The site addressed here, on a bacterial glutamyl-tRNA amidotransferase, posed a problem of mixed chemistry. Its helices placed exposed leucines and isoleucines among charged and polar side chains, so a partner had to cover nonpolar surface while accommodating groups that are costly to take out of water. All structures and binding effects described here were computed, and none was measured.

Target sequence: MLKDELSKQIIESLKSGNSVRVSTLRLLASALHNEEIAKQSQLSNDDEVVIIKRQLKQREEAVEAYEKAGRIESAEKERAEGEILKEFLPEQIGESELSDIVNKTIEESGARSMSDFGKVMSVVMAKVKGQADGKLTSELVRAKLSAG

Starting binder, a 93-residue miniprotein: MEITEEAYEILVLIKKDAAKVFAEFDEDDPFDRRYRNPSDNAYVVAEEVGPVFGLDDKEKDIAYKFFYENSGSLSEEKAEEDAEQLISLLQSA

Predicted structure:
């Protein structure tokens, strides 16, 4: 269970004095707990990946905001938290491999326009199984369907 | 239940880290997310002590209530008193 692993790693990080890791893992554990309450059942692995990606997106947005405000130390802390969160995601595929999957899916489905976006996205997301960023994937699908 | 030296040290570290994060928390910063929800923080801390003390779910609920009611910064000396108090509560359950 991810929550058991998080508790273990939080203890290890406390012992090593890694405060940023402790706070990052505690925030992830809290997010998982809140989602379990809302769902009223144990989270699936797919549920956990969605939550981790949401947490990562929050750090990416904070990095942009802090950099724009000139708060570089705060931005670096948020970036470090993002790297910690990535440890709990499945291994990610590269943009080139993702582009090839999108292209193949469009060809195989016969998709030609944005009216096919949802169908193509559904198939691509099933193929990548959480190993690709949903925003990047949707941008690639939009770009390729718009070009045709 | 028997408390090990390691269990006491871990509990002290938990409280010391929480005190540091609380002191650094900036409620006016929209991106500072730490300690905004004391009940969630108490839950996460109770889950941390579970493996340390071998707690079952009922005992974790006791720990949760203890941490919620005693939230805030702690000295290392007060953390030892809290550990003894928590153990007393768990032993009477």
């Amino acid at each position: 269970m991810l929550k058991d692993e998080l508790s273990k790693q939080i203890i290890e990080s406390l012992k090593s004095g890694n405060s940023v890791r402790v706070s990052t893992l505690r925030l992830l554990a809290s997010a998982l707990h809140n989602e379990e309450i809302a769902k009223q059942s144990q989270l699936s692995n797919d549920d956990e990946v969605v939550i981790i990606k949401r947490q990562l997106k929050q750090r990416e947005e904070a990095v942009e905001a802090y950099e724009k405000a000139g708060r570089i130390e705060s931005a670096e802390k948020e970036r470090a938290e993002g790297e910690i969160l990535k440890e709990f995601l499945p291994e990610q595929i590269g943009e080139s491999e993702l582009s090839d999957i999108v292209n193949k899916t469009i060809e195989e489905s016969g998709a030609r326009s944005m009216s096919d976006f949802g169908k193509v996205m559904s198939v691509v997301m099933a193929k990548v199984k959480g190993q690709a960023d949903g925003k990047l994937t949707s941008e690639l699908v939009r770009a390729k369907l718009s070009a045709g | 239940m028997e408390i090990t030296e390691e269990a006491y040290e871990i509990l002290v570290l938990i409280k010391k880290d929480a005190a540091k994060v609380f002191a650094e928390f900036d409620e006016d910063d929209p991106f500072d997310r730490r300690y905004r929800n004391p009940s969630d923080n108490a839950y996460v801390v109770a889950e941390e002590v579970g493996p340390v003390f071998g707690l079952d779910d009922k005992e974790k609920d006791i720990a949760y209530k203890f941490f919620y009611e005693n939230s805030g910064s702690l000295s290392e000396e007060k953390a030892e008193e809290d550990a003894e108090q928590l153990i007393s509560l768990l032993q009477s359950a």

Each variant carried two edits to the binder and was compared with the reference, the best design up to that point.

## Variant 1

When aspartate 17 to glutamine and aspartate 29 to serine were introduced, predicted binding was essentially unchanged. In helix 1, Gln17 replaced a salt bridge to target Arg26 with a hydrogen bond. Ser29, in a loop, still bonded to target Tyr66, while the salt bridge to target Arg71 passed to binder Asp26. Neither charge appeared essential.

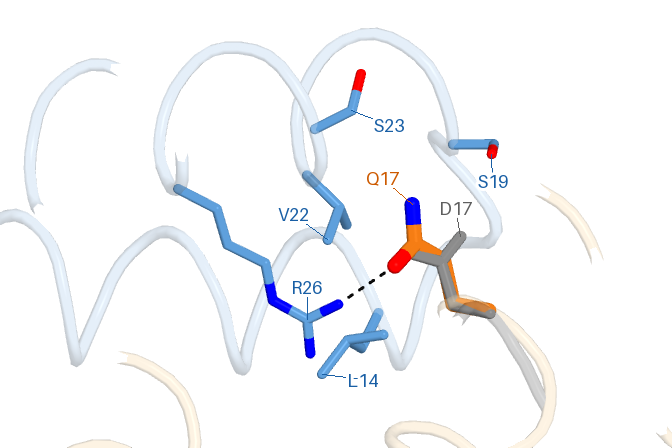
Aspartate 17 to glutamine near target Leu14, Val22 and Arg26, with the old side chain gray, the new one orange and target residues blue. The close-ups each come from a single predicted structure, whose polar contacts are dashed; the text follows the consensus of the predictions, so the two can differ.

## Variant 2

Per the model, isoleucine 10 to leucine with leucine 13 to glutamate moved binding downward. In helix 1, Ile10 had rested against target Ile11 and Lys15, and Leu13 had grazed target Leu14 and Lys15. No reliable arrangement emerged; a carboxylate beside this nonpolar patch may have been unwelcome.

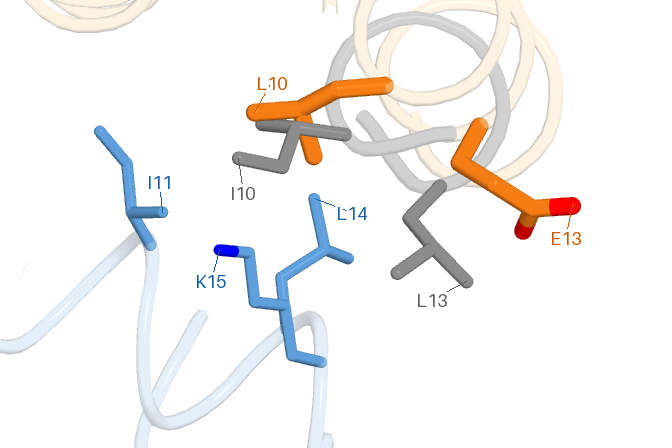
Isoleucine 10 to leucine and leucine 13 to glutamate, with target Ile11, Leu14 and Lys15.

## Variant 3

For isoleucine 14 to threonine with arginine 34 to lysine, expected binding was on par with the reference. The smaller Thr14 largely gave up contact with target Leu14, while Lys34, in helix 2, gained a salt bridge to target Glu81. These effects may have cancelled.

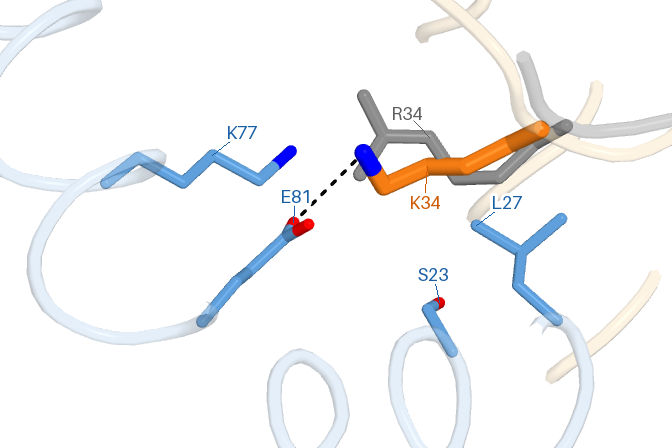
Arginine 34 to lysine, with target Ser23, Lys77 and Glu81.

## Variant 4

Aspartate 17 to isoleucine with phenylalanine 31 to methionine came out behind the reference in the prediction. The complex could not be placed with confidence. Isoleucine could not reproduce the polar bonds to target Ser19 and Arg26, and methionine removed a helix 2 ring that had lain against target Ala62, Ala65 and Tyr66. Either might have been responsible.

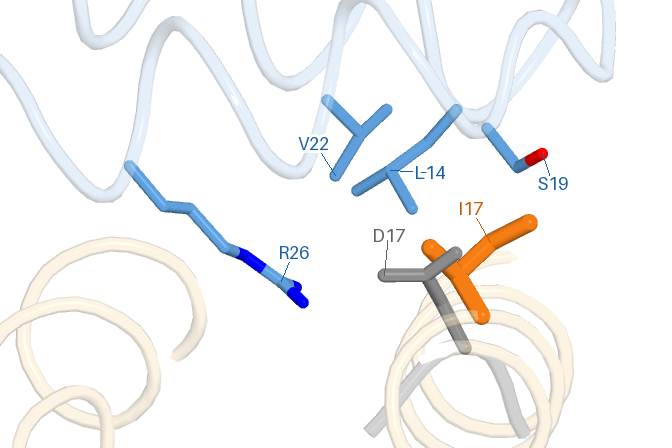
Aspartate 17 to isoleucine, with target Leu14, Ser19 and Arg26.

## Variant 5

Following isoleucine 14 to lysine and glutamate 48 to asparagine, the modelled complex was less stable. Its geometry was uncertain. Glu48, in helix 3, had touched target Ile10 and paired with target Arg26; removing that acid while adding a positive charge beside target Leu14 plausibly disfavored this patch.

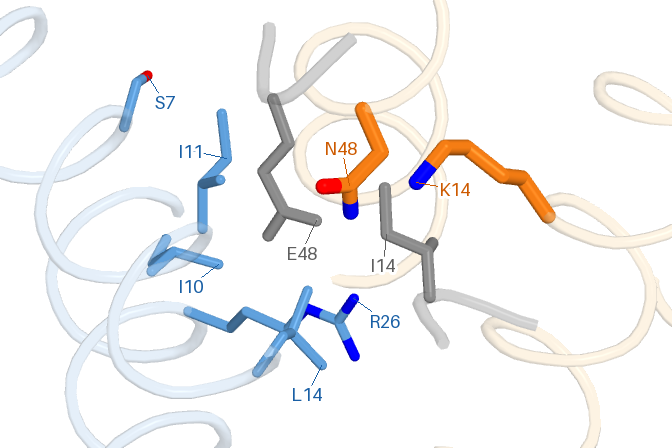
Glutamate 48 to asparagine and isoleucine 14 to lysine, with target Ile10, Leu14 and Arg26.

## Variant 6

After glutamate 6 to tryptophan and isoleucine 14 to aspartate, predicted binding deteriorated. No dependable docking was found. Tryptophan could not keep the helix 1 salt bridge to target Lys15, and aspartate put charge where isoleucine had met target Leu14. Position 14 had tolerated neutral threonine, which hinted that charge was the difficulty there.

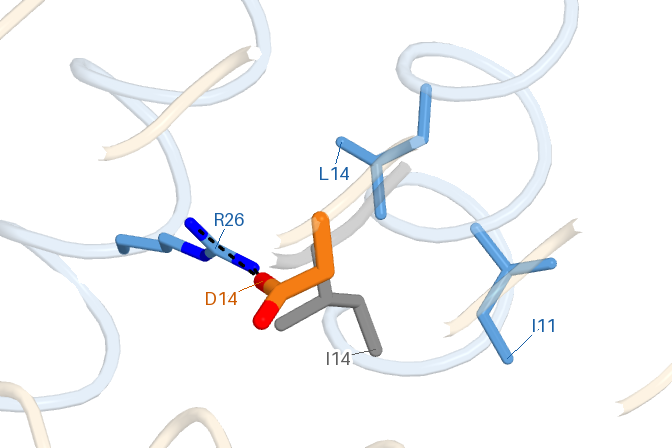
Isoleucine 14 to aspartate, with target Ile11, Leu14 and Arg26.

## Variant 7

When glutamate 2 to lysine and proline 51 to tyrosine were introduced, predicted binding improved greatly, and this variant became the reference. Neither residue at loop position 2 held a lasting contact, nor had Pro51. Tyr51, however, reached from helix 3 onto target Ser7, Lys8 and Ile11. Its ring probably helped by covering exposed hydrocarbon, although the edits were not separated. Elsewhere, binder Arg33 gained a bond to the backbone of target Gln58, and binder Ile14 left target Leu14.

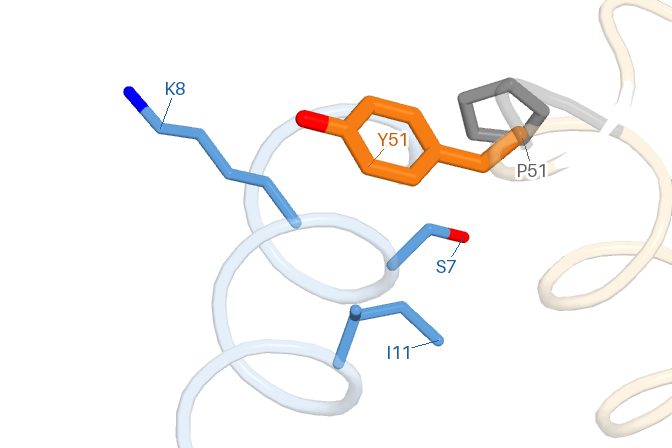
Proline 51 to tyrosine, with target Ser7, Lys8 and Ile11.

## Variant 8

Per the model, aspartate 29 to glycine with valine 52 to tryptophan moved binding sharply downward. Gly29 lost the bonds to target Tyr66 and Arg71. Trp52, in helix 3, met target Ile11 as valine had, but binder Tyr51 lost that contact, suggesting that the bulky indole crowded its neighbor.

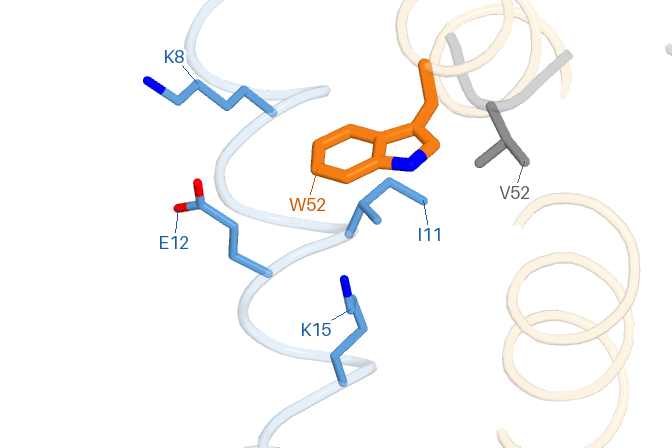
Valine 52 to tryptophan, with target Lys8, Ile11 and Lys15.

## Variant 9

For arginine 33 to asparagine with tyrosine 51 to aspartate, expected binding was weaker than the reference's. Asn33, in helix 2, kept contact with target Leu27 but lost those to target Gln58, Arg59 and Glu78. Asp51 offered only a hydrogen bond to target Ser7, giving up the ring's cover of target Lys8 and Ile11, a plausible cost.

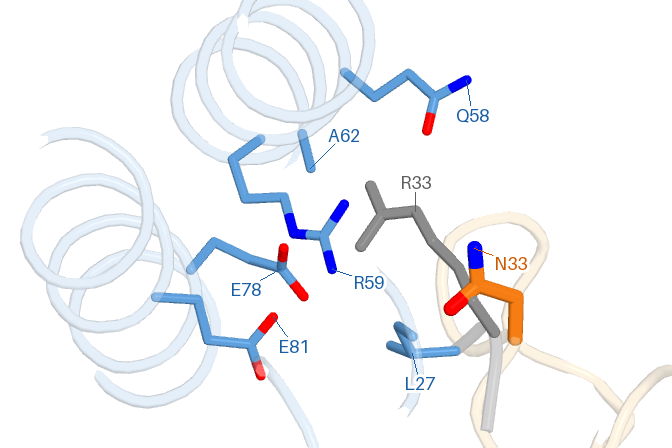
Arginine 33 to asparagine, with target Leu27, Gln58, Arg59 and Glu78.

## Variant 10

Arginine 33 to valine with aspartate 40 to asparagine came out ahead in the prediction and became the reference. Val33 made no persistent contact, giving up the salt bridge to target Glu78 but ending a like-charge approach to target Arg59. Asn40, in helix 3, preserved hydrogen bonds to target Ser30 and Asn34.

Helix 2 appeared to resettle: binder Phe31 moved from target Ala62 and Ala65 to Leu27, and the backbones of binder Arg34 and Tyr35 bonded to target Asn34 and Ser30, respectively. This new fit may have outweighed the losses.

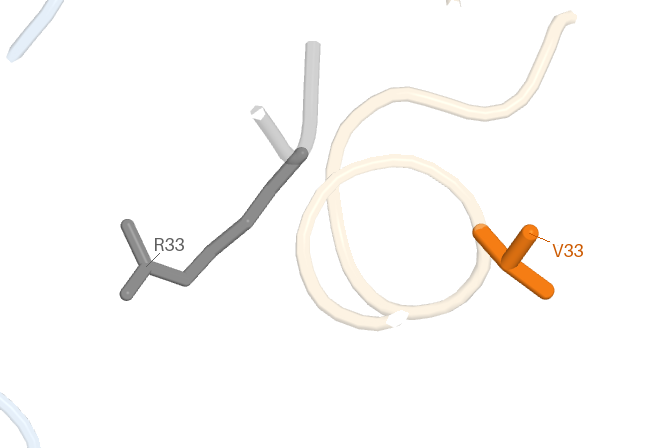
Arginine 33 to valine, with the old binder laid onto the new pose and no target residue close enough to draw.

## Variant 11

Following aspartate 17 to threonine and asparagine 41 to methionine, the modelled complex was more stable, and it became the reference. Thr17 stayed against target Leu14 and hydrogen-bonded to target Arg26 in place of the salt bridge. Met41, in helix 3, brushed target Arg26 and Ser30, where asparagine had held no contact. Glutamine had made similar contacts at position 17 without benefit, so the gain was not readily explained.

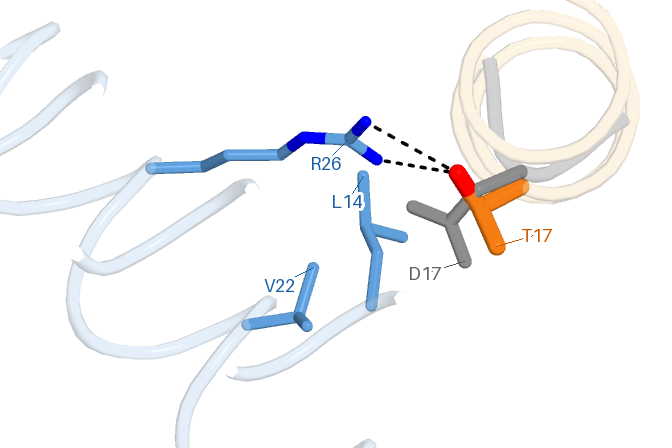
Aspartate 17 to threonine, with target Leu14, Val22 and Arg26.

## Variant 12

After leucine 13 to alanine and glutamate 48 to leucine, predicted binding deteriorated severely. The binder's position was unresolved. Leu13 had been only marginally engaged, so the missing salt bridge to target Arg26 seemed the likelier cause.

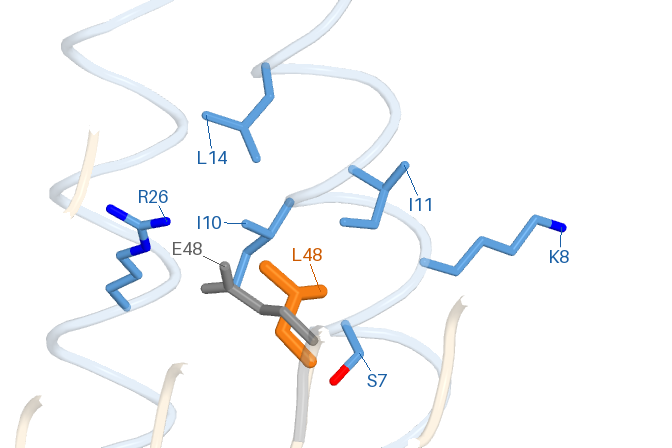
Glutamate 48 to leucine, laid onto the earlier design's pose, with target Ile10, Ile11 and Arg26.

## Variant 13

When isoleucine 3 to valine and arginine 36 to histidine were introduced, predicted binding hardly changed. Loop position 3 remained outside the interface. His36, in helix 2, covered less of target Leu27, but binder Tyr35 took up contact there, perhaps compensating, while losing its bond to target Gln58.

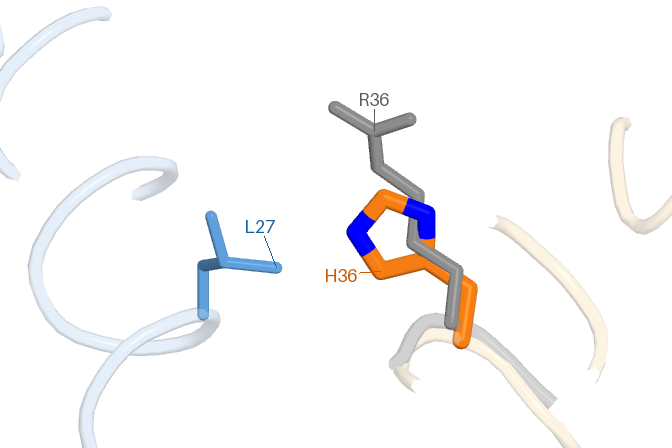
Arginine 36 to histidine, with target Leu27.

## Variant 14

Per the model, phenylalanine 31 to histidine with glutamate 48 to lysine moved binding far downward. No trustworthy pose resulted. Histidine made the ring that had covered target Leu27 more polar, and lysine would presumably have repelled target Arg26.

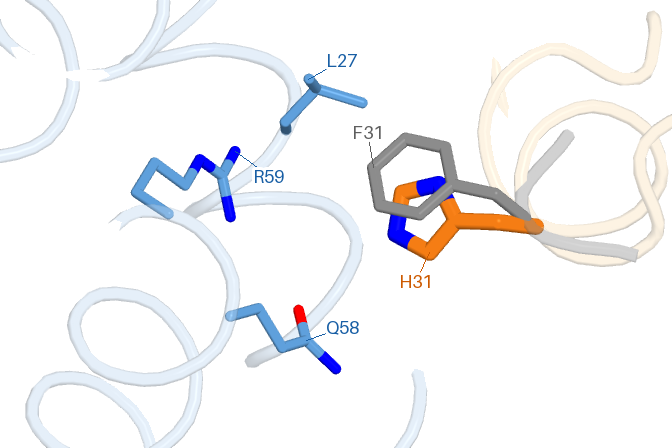
Phenylalanine 31 to histidine, laid onto the earlier design's pose, with target Leu27, Gln58 and Arg59.

## Variant 15

For tyrosine 35 to glutamate with tyrosine 51 to glutamate, expected binding was weaker than the reference's. Glu35 kept the backbone bond to target Ser30 but lost contact with target Ala31 and hydrogen bonds to target Gln55 and Gln58. Glu51 still lay against target Ser7, Lys8 and Ile11, though probably less favorably than a ring.

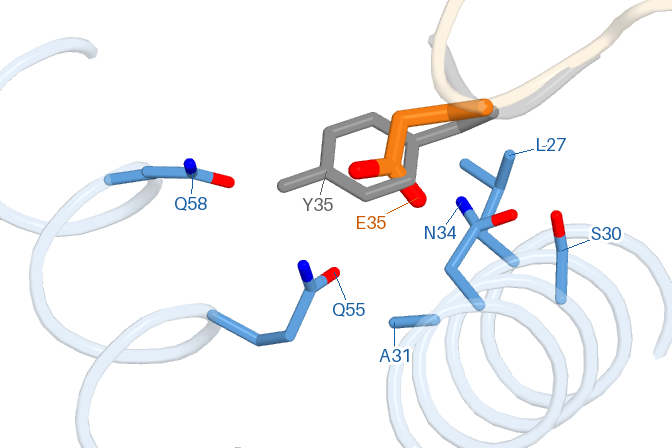
Tyrosine 35 to glutamate, with target Ser30, Ala31, Gln55 and Gln58.

## Variant 16

Leucine 13 to methionine with glutamate 48 to leucine came out far behind the reference in the prediction. Met13 remained peripheral. Leu48 nestled against target Ser7, Ile10 and Ile11, but the salt bridge to target Arg26 disappeared, as did binder Thr17's hydrogen bond to it. Added nonpolar contact apparently could not compensate for leaving that arginine unpaired.

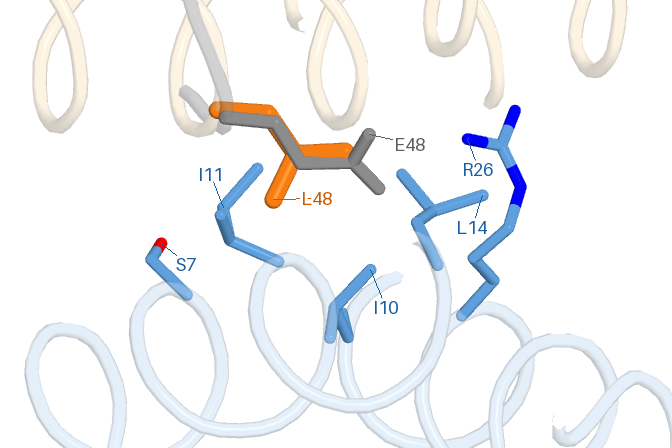
Glutamate 48 to leucine, with target Ser7, Ile10, Ile11 and Arg26.

## Variant 17

Following isoleucine 10 to phenylalanine and arginine 34 to lysine, the modelled complex was about equally stable. Phe10 retained contact with target Ile11 and Lys15. Lys34 kept the backbone bond to target Asn34 and escaped a like-charge approach to target Arg54, but binder Glu6 lost its salt bridge to target Lys15.

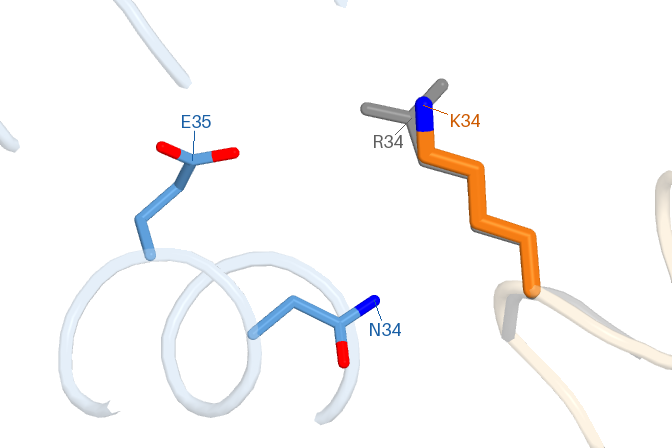
Arginine 34 to lysine, with target Asn34 and Glu35.

## The final design and the target's preferences

The best design was variant 11, which combined the edits of variants 7, 10 and 11. It was predicted to bind far better than the starting binder, with a confidently modelled interface.

Final sequence: MKITEEAYEILVLIKKTAAKVFAEFDEDDPFDVRYRNPSNMAYVVAEEVGYVFGLDDKEKDIAYKFFYENSGSLSEEKAEEDAEQLISLLQSA

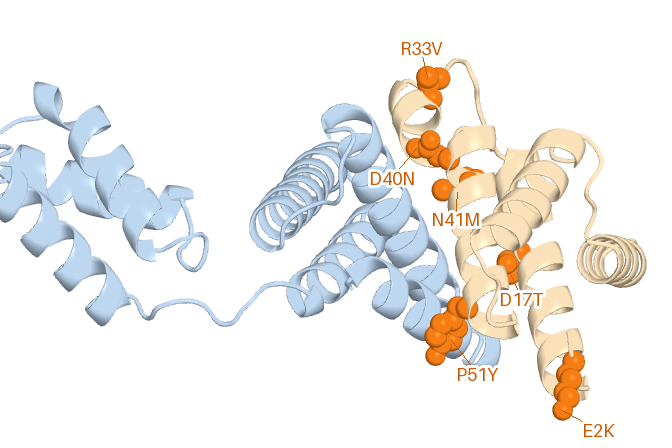
The final complex, with the target pale blue, the binder pale orange and side chains differing from the start as orange spheres.

Although paired edits left individual contributions uncertain, the predictions most consistently favored glutamate at binder position 48, opposite target Arg26: every variant replacing it fared worse. They also favored a hydrogen-bonding side chain at 17, such as threonine, for the same arginine. Around target Ile11, they favored tyrosine at 51, a compact valine at 52, a hydrophobic residue at 10 and an uncharged one at 14. Along the adjoining target surface, they favored phenylalanine at 31 against Leu27, tyrosine at 35 reaching Gln55 and Gln58, and a polar residue at 40 bonding to Ser30 and Asn34. The changes they suggested avoiding were charge at 14, acids in place of either tyrosine, bulk at 52 and, above all, any edit that deprived target Arg26 of its carboxylate partner.